# Mutating a nanobody against TsaE

The target is tRNA threonylcarbamoyladenosine biosynthesis protein TsaE from Flavobacteriales.

Target sequence: MIIEIENESALKQAAEKLISTYGLGVYAFKGDMGAGKTTFIRNILHYIGISDFEGSPTFAIIQCYGGTNLIYHLDCYRIENQAEGFDIGLFELFTDSAYFFIEWPEKIESFLPTNVIWVYIRKEENSEKRIIEITHDNQP

Starting nanobody, numbered sequentially along the chain: EVQLVESGGGLVQAGGSLGLSCSASGLDADELWMGWYRQAPGKQREFVARILDNGDIFYADTVKGRFTISRDNAKNTVYLQMNSLKPEDTAVYYCSSLGSSLKMYWGQGTLVTVSS

Predicted complex (target, then binder):
Amino acid sequence: MIIEIENESALKQAAEKLISTYGLGVYAFKGDMGAGKTTFIRNILHYIGISDFEGSPTFAIIQCYGGTNLIYHLDCYRIENQAEGFDIGLFELFTDSAYFFIEWPEKIESFLPTNVIWVYIRKEENSEKRIIEITHDNQP
Amino acid sequence: EVQLVESGGGLVQAGGSLGLSCSASGLDADELWMGWYRQAPGKQREFVARILDNGDIFYADTVKGRFTISRDNAKNTVYLQMNSLKPEDTAVYYCSSLGSSLKMYWGQGTLVTVSS
């Protein structure tokens, strides 16, 4: 699925389509710094009922939101060594019936489950347009 | 150092009830939730129940309506009341906690055996 984003209204619609298509699960966001990953996650969180988004948890690494469904927002940017103290439970965490929104997923790739929803975000050259490409498979 | 210590495991007949407790010490101020996982013989460890720092509670579908999680903040203790127990509830039950630095903590586990 490929979605072209020209403005905030298109971004909100993309968030609705993503969540309504896939539901609960693990969403891994890839893209260069400044491509719009955190802004898209804010729109996703707003769609699913979180109005007080506090930004990416870059220093805290993980933020948790409650309500009808459990929601995790991970920012793995600062993770330098995957063996550092969290590998013993991360597999179990991802088995939860919850939303997981993961920035910089390559930092924890060895812990990701099967059936990840991959969200690729890029800015087109010489344009304010963003392209969001969504893939969902058993990724060999 | 974070330490989680479970108690209350044992043998119980199907249809019976059992209460587990988990005493926590050394928890970070940034703790996101405490909860319970279980591991049956030959199976992967699975989520059972958790209580968030703000008091929100979540259950696995397989235990909804039968299990109740609660927390005594003054004692840093989490409880799991298990009612209407079934043989498939037989497992080692682990207390668990998640901190904001993506650090998970585990207890040693307590065995619950449900006989038919």
């Amino acid at each position: 699925m490929i979605i072209e984003i020209e403005n905030e209204s298109a971004l909100k619609q993309a968030a609705e389509k993503l969540i309504s298509t896939y539901g609960l699960g693990v969403y891994a966001f890839k893209g260069d710094m400044g491509a719009g990953k955190t802004t898209f996650i804010r729109n996703i969180l707003h769609y699913i009922g979180i109005s007080d988004f506090e930004g990416s948890p870059t220093f805290a690494i993980i933020q948790c939101y409650g309500g009808t469904n459990l929601i995790y927002h991970l920012d793995c940017y600062r993770i330098e060594n995957q063996a550092e103290g969290f590998d013993i439970g991360l597999f179990e965490l991802f088995t939860d019936s919850a939303y997981f929104f993961i920035e910089w997923p390559e930092k924890i790739e060895s812990f990701l489950p099967t059936n990840v929803i991959w969200v690729y975000i890029r800015k087109e050259e010489n344009s304010e347009k963003r392209i969001i490409e969504i893939t969902h498979d058993n990724q060999p | 150092e974070v330490q989680l210590v479970e108690s209350g495991g044992g043998l119980v007949q199907a249809g019976g009830s059992l209460g587990l407790s988990c005493s926590a010490s050394g928890l970070d101020a940034d703790e996101l939730w405490m909860g319970w996982y279980r591991q049956a013989p030959g199976k992967q460890r699975e989520f059972v129940a958790r209580i968030l720092d703000n008091g929100d509670i979540f259950y696995a579908d397989t235990v909804k309506g039968r299990f109740t999680i609660s927390r005594d903040n003054a004692k840093n203790t989490v409880y799991l009341q298990m009612n209407s127990l079934k043989p498939e509830d037989t497992a080692v039950y682990y207390c668990s906690s998640l901190g904001s630095s993506l650090k998970m903590y585990w207890g040693q586990g307590t065995l619950v055996t449900v006989s038919s």

All structures and binding effects described here are computed, and none has been measured.

## 1. L32Y+R50S+L52F

L32Y+R50S+L52F is predicted to destabilize the complex severely, so the starting nanobody remains the baseline, the design each mutant must beat. Its CDR2 residue Arg50 forms a salt bridge with target Asp96 and a hydrogen bond with target Tyr72, both probably beyond serine's reach. The mutant also enlarges two interface leucines and has no reliable binding pose, leaving the cause unresolved.

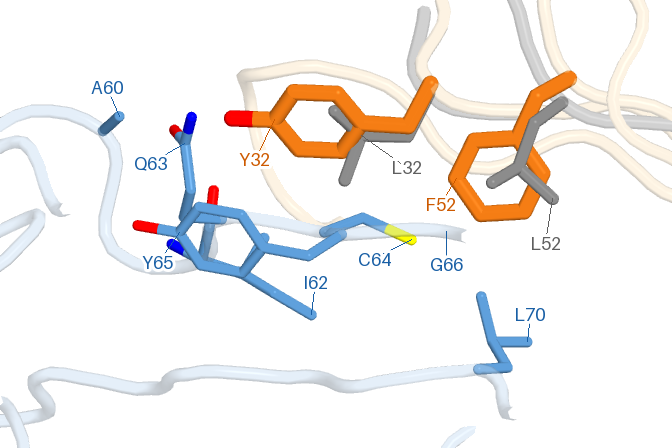
L32Y and L52F overlaid on the baseline pose near target Ile62, Cys64 and Leu70, with old side chains gray, new ones orange and target residues blue. These views use one predicted model apiece and draw its polar contacts as dashes; only those that persist from model to model count as bonds in the text.

## 2. S100N+S101L

For S100N+S101L in CDR3, the predicted effect is positive. Asn100 keeps the backbone hydrogen bond to target Ile62 and adds contact with target Ala60. Where Ser101 only grazes the target, Leu101 rests against its Ala60 and Ile61, plausibly burying more nonpolar surface. Both mutations enter the baseline.

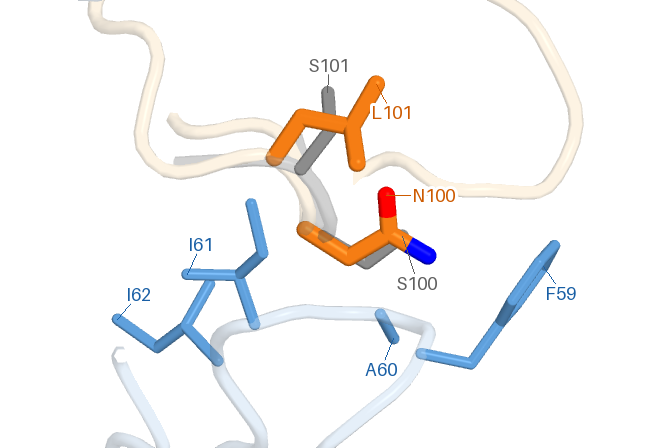
S100N and S101L beside target Phe59, Ala60, Ile61 and Ile62.

## 3. L101V

L101V is predicted to destabilize the complex and is dropped. The shorter valine only brushes target Ala60 and Ile61, and binder Leu52 loses contact with target Cys64. Since both side chains are hydrophobic, leucine's reach seems to matter here.

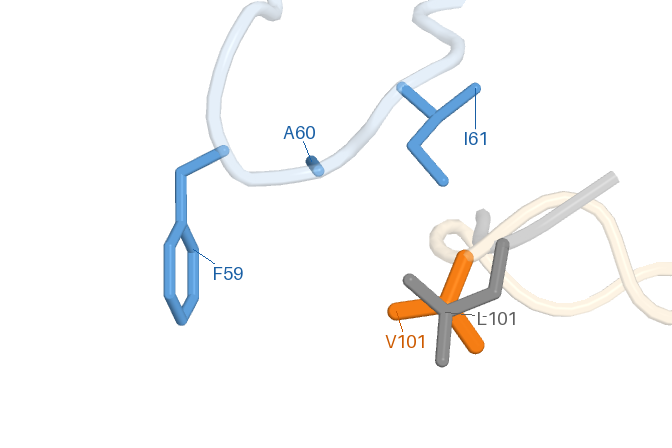
L101V next to target Phe59, Ala60 and Ile61.

## 4. L52V

L52V in CDR2 has a negative predicted effect. Leu52 lies against target Cys64 and Leu70, whereas valine keeps only a faint contact with the latter. Removing one carbon probably leaves this nonpolar patch less well covered, and the baseline keeps leucine.

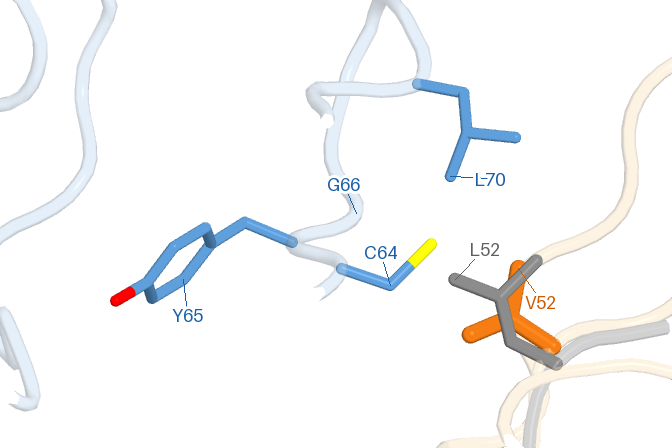
L52V with target Cys64, Tyr65, Gly66 and Leu70.

## 5. L32S

L32S in CDR1 is predicted to stabilize the complex and is carried forward. Serine gives up leucine's contacts with target Ile62 and Cys64. Its neighbor Trp33, however, now settles against target Ile62, Gln63 and Cys64, losing a hydrogen bond to target Tyr72. A smaller residue may help by making room for a larger one beside it.

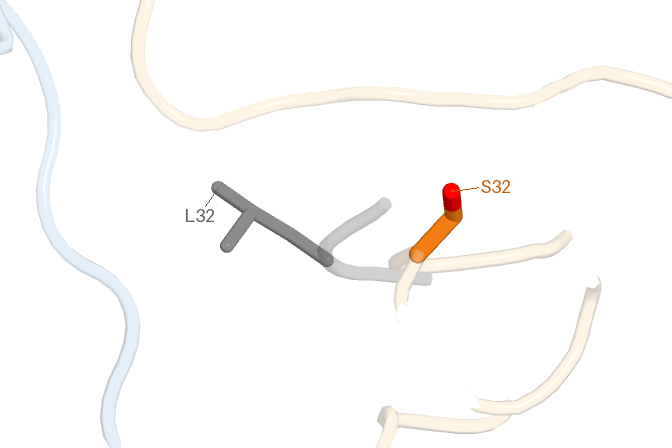
L32S, with the old binder overlaid on the new pose and no target residue close enough to draw.

## 6. R50L+Y59E

The predicted effect of R50L+Y59E in CDR2 is strongly negative, and no dependable pose emerges. Leucine cannot reproduce the polar bonds from Arg50 to target Tyr72 and Asp96. Binder Tyr59 only skims target Ser97, so losing arginine is the likelier cause, although the added negative charge may contribute. The baseline stands.

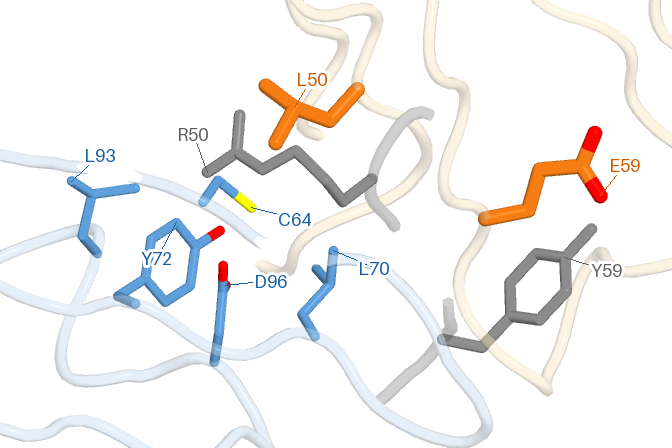
R50L and Y59E shown with target Leu70, Tyr72 and Asp96.

## 7. R50A+F58H

R50A+F58H is predicted to destabilize the complex greatly and is discarded. Alanine removes the charge that pairs with target Asp96, while histidine replaces a CDR2 phenyl ring lying along the target loop from Gly66 to Leu70. Either loss could matter, and the mutant offers no trustworthy pose to inspect.

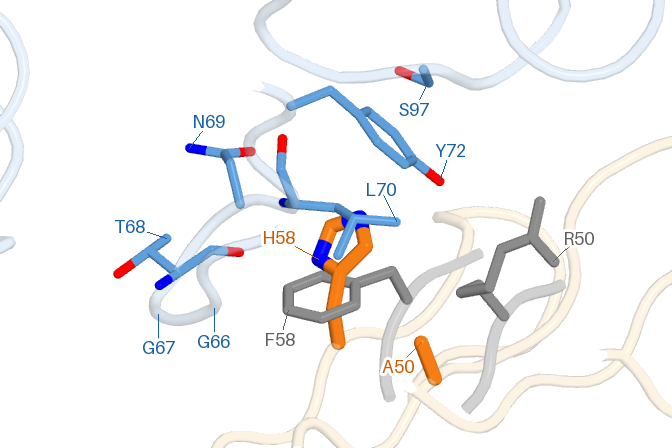
R50A and F58H near target Gly66, Asn69, Leu70 and Tyr72.

## 8. M104F

With M104F in CDR3, the predicted effect is strongly negative, and the baseline is unchanged. Methionine touches target Gly89, and phenylalanine extends this to Ile88 and Leu93. Elsewhere, binder Trp33, Phe47 and Leu98 lose contact with target Ile62, Ser97 and Tyr72, respectively. In this sequence, the rigid ring may gain local contact by shifting the wider interface.

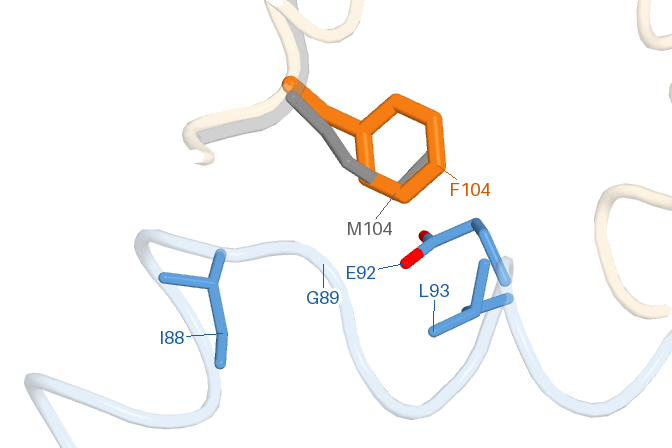
M104F beside target Ile88, Gly89, Glu92 and Leu93.

## 9. F58H

F58H alone is predicted to destabilize the complex, so Phe58 stays. Histidine still meets target Gly66, Asn69 and Leu70 but misses Gly67, and binder Phe47, Leu98 and Leu102 also lose contacts. The larger, less polar phenyl ring probably lies better on the backbone that these glycines leave exposed.

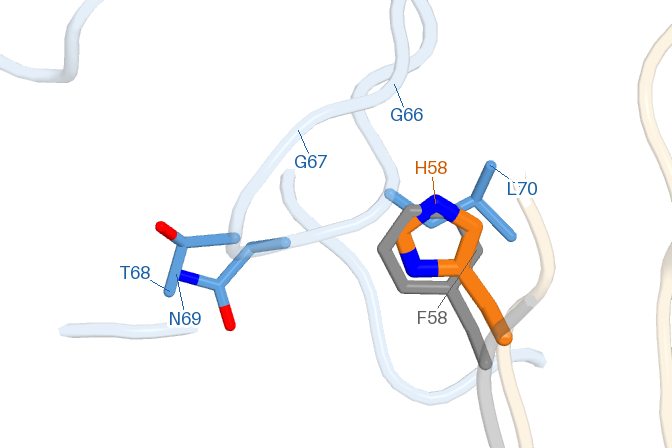
F58H along the target loop from Gly66 to Leu70.

## 10. L101S+M104Y

L101S+M104Y has a large negative predicted effect and is set aside. In the baseline, Leu101 leans on target Ala60 and shares a backbone hydrogen bond with it. Serine offers less nonpolar surface there, while tyrosine adds bulk and a hydroxyl at the position facing target Gly89. No reliable pose results, and the two effects cannot be separated.

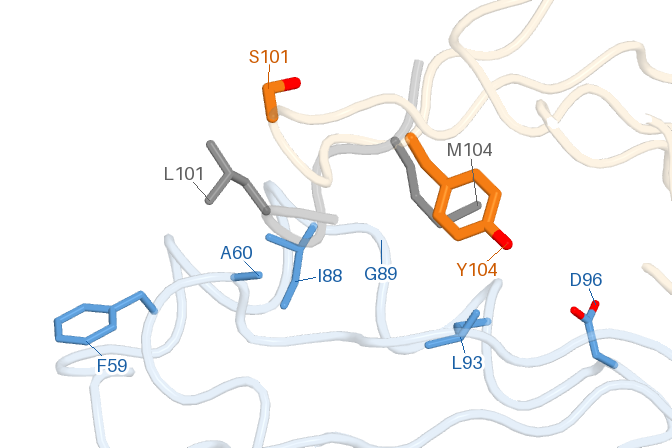
L101S and M104Y with target Phe59, Ala60, Gly89 and Leu93.

## 11. L52I+G99D+M104F

Together, L52I+G99D+M104F are predicted to stabilize the complex, and all three join the baseline. Phe104 reaches beyond target Gly89 to Leu90 and Leu93, a hydrophobic surface suited to its ring. Ile52 keeps target Cys64 but releases Leu70, and Asp99, like the glycine it replaces, hardly meets target Ile62.

Binder Asn100 gains a backbone hydrogen bond to target Ile61, while binder Leu101 loses its bond to target Ala60. Since M104F alone is strongly unfavorable, its companions may let CDR3 accommodate the ring differently, though the contacts do not show how.

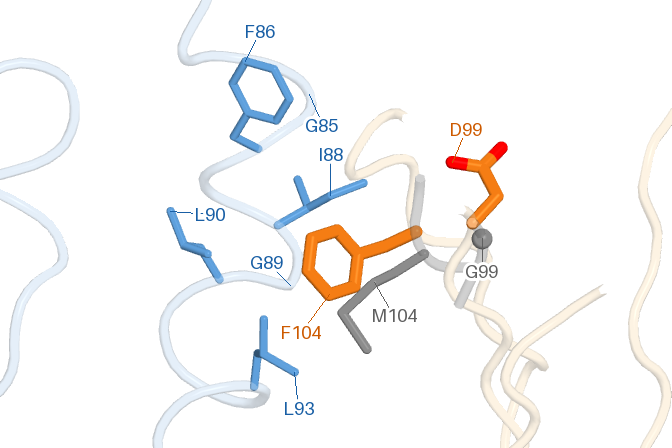
M104F and G99D shown with target Phe86, Gly89, Leu90 and Leu93.

## 12. I52T+L98F+N100D

For I52T+L98F+N100D, the predicted effect is sharply negative, and none is kept. Phe98 retains target Leu93 and adds Ile62, Cys64 and Tyr72. However, Thr52 loses steady contact, Asp100 loses the backbone bond to target Ile61, and binder Trp33 leaves target Ile62 and Gln63 for other partners. The new ring may be crowding the tryptophan.

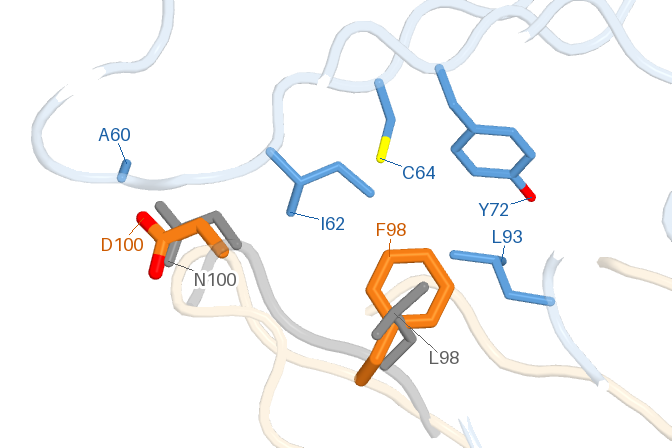
L98F and N100D near target Ala60, Ile62, Cys64, Tyr72 and Leu93.

## 13. F58W+N100W

F58W+N100W is predicted to destabilize the complex substantially, leaving the baseline as it is. Trp100 preserves the backbone bonds and adds contact with target Phe59. Trp58, though, loses target Gly67, and binder Asp56 loses both its hydrogen bond to that glycine and its contact with target Gly66. Disturbance at this loop may outweigh the gain in CDR3.

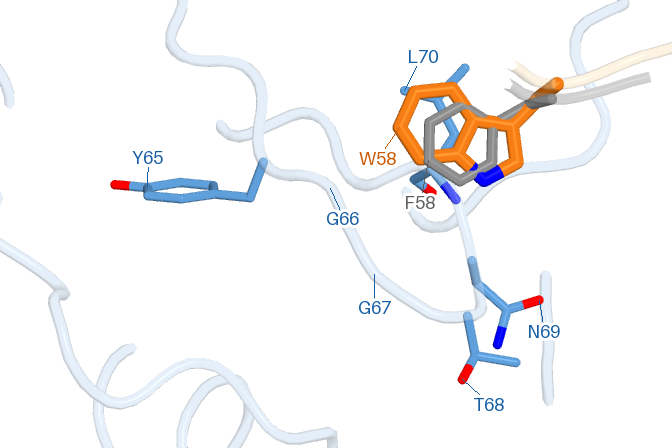
F58W beside target residues Tyr65 through Leu70.

## 14. L102P

L102P in CDR3 produces a strongly negative predicted effect and is rejected. Leucine spans target Ile61, Ile62, Phe86 and Leu90, whereas proline exchanges the last two for Ile88. The salt bridge from binder Arg45 to target Glu92 also disappears. Proline probably fills this hydrophobic site poorly and may constrain the binder's loop.

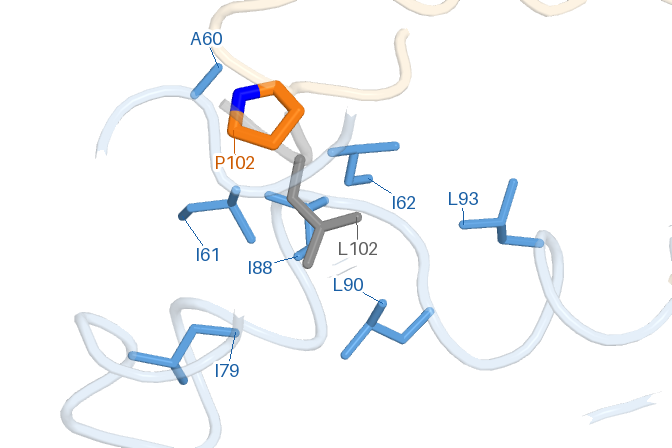
L102P among target Ile61, Ile62, Ile88 and Leu90.

## 15. L98Q

L98Q in CDR3 is predicted to destabilize the complex greatly, so leucine remains. Leu98 sits against target Leu93, but glutamine only grazes that residue and the target's Ile62 and Ile88. Binder Arg45 again loses its salt bridge. A polar amide likely finds little here to repay the cost of shedding water.

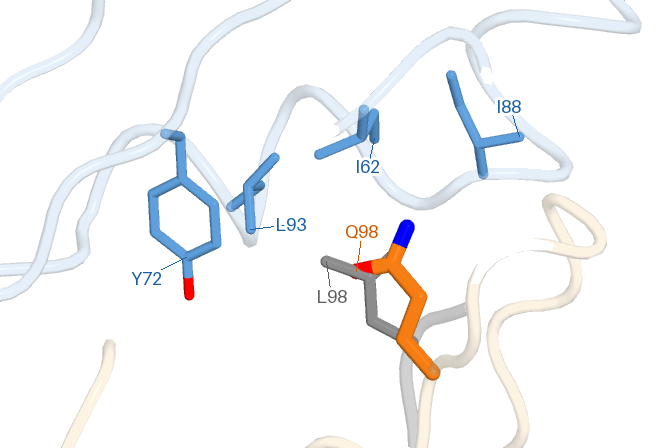
L98Q with target Ile62, Tyr72, Ile88 and Leu93.

## 16. Y59L+L102D+F104T

The predicted effect of Y59L+L102D+F104T is severely negative, with no credible pose, and the baseline holds. Aspartate puts a charge where Leu102 meets hydrophobic target residues, and threonine removes the ring covering target Leu90 and Leu93. Both seem likelier causes than the mutation at the binder's peripheral Tyr59.

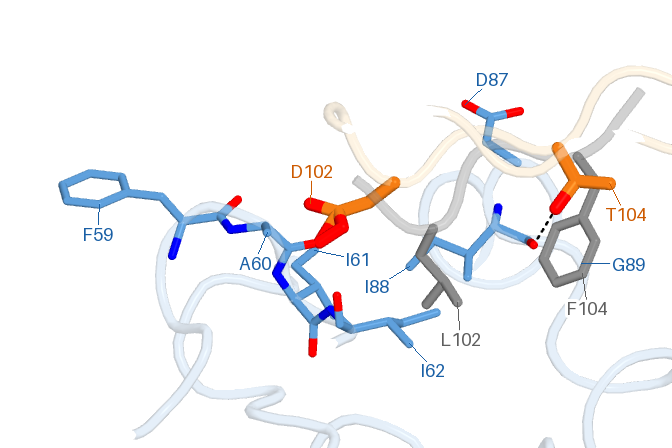
L102D and F104T near target Ile61, Ile62, Ile88 and Gly89.

## 17. I52V+L102E+F104Y

I52V+L102E+F104Y is predicted to destabilize the complex heavily and is not adopted. Valine shortens the side chain facing target Cys64, while glutamate and tyrosine bring a charge and a hydroxyl to positions that touch target Leu90. Burying these groups is probably costly, but there is no dependable pose to confirm it.

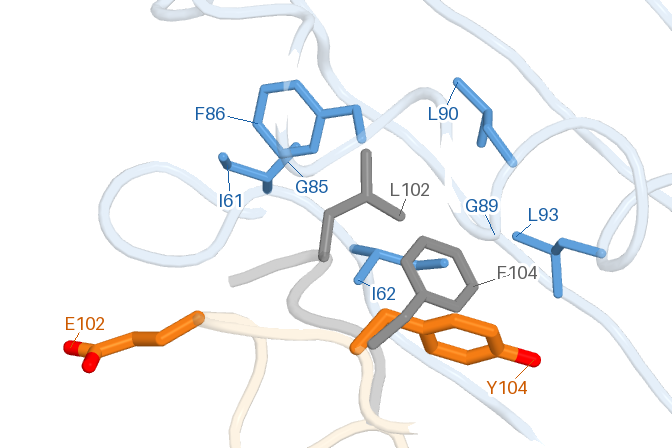
L102E and F104Y overlaid on the baseline pose, with target Ile61, Ile62, Phe86, Leu90 and Leu93.

## 18. F58R+F104Y

F58R+F104Y gives a strongly negative predicted effect, and neither mutation is retained. Flexible, charged arginine replaces the ring on the target's Gly66 to Leu70 loop, and tyrosine adds polarity to the ring facing target Leu90 and Leu93. The pose is too uncertain to interpret, and either mutation could be responsible.

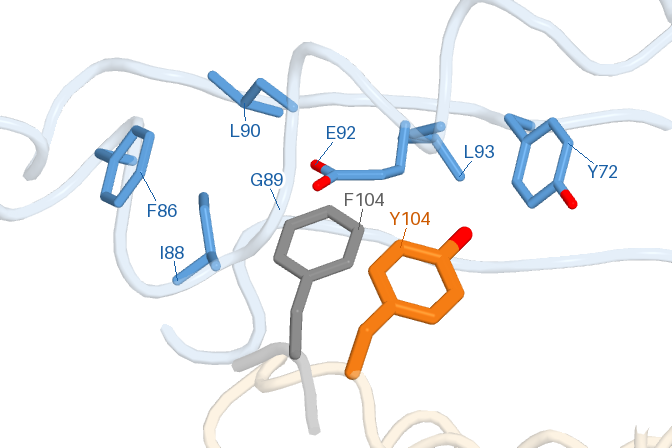
F104Y beside target Phe86, Gly89, Leu90 and Leu93.

## What the predictions favor against TsaE

The best design is mutant 11, which carries L32S+L52I+G99D+S100N+S101L+M104F and is predicted to form a far more stable complex than the starting nanobody.

Final sequence: EVQLVESGGGLVQAGGSLGLSCSASGLDADESWMGWYRQAPGKQREFVARIIDNGDIFYADTVKGRFTISRDNAKNTVYLQMNSLKPEDTAVYYCSSLDNLLKFYWGQGTLVTVSS

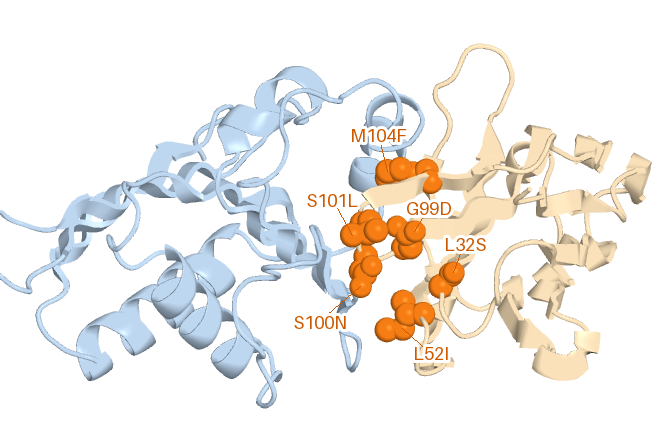
The final complex, with the target pale blue, the binder pale orange and side chains that differ from the start as orange spheres.

The predictions favor a hydrophobic CDR3 face, with Leu102 bridging target Ile61, Ile62, Phe86 and Leu90, and Leu98 covering target Leu93. Binder Asn100 bonds through its backbone to target Ile61 and Ile62, and leucine is preferred to valine at binder position 101. Phe104 is favored only in company with Ile52 and Asp99.

In the other binder loops, the predictions favor a small Ser32 beside Trp33, leucine or isoleucine at position 52 against target Cys64, and Phe58 and Asp56 along the target's Gly66 and Gly67. Binder Arg50 appears to be a polar anchor for target Tyr72 and Asp96, although it is never mutated alone. Framework residues Tyr37, Arg45, Phe47 and Trp106, all untested, complete the modelled interface around target Glu92 and Asp96.

The predictions argue against removing Arg50, shortening positions 52 or 101, replacing Phe58, placing proline at 102, or adding polarity at 98, 102 or 104, though the evidence on polarity at the last two comes only from combined mutations. Extra bulk also calls for caution, since a side chain can gain contacts of its own while the rest of the binder loses them.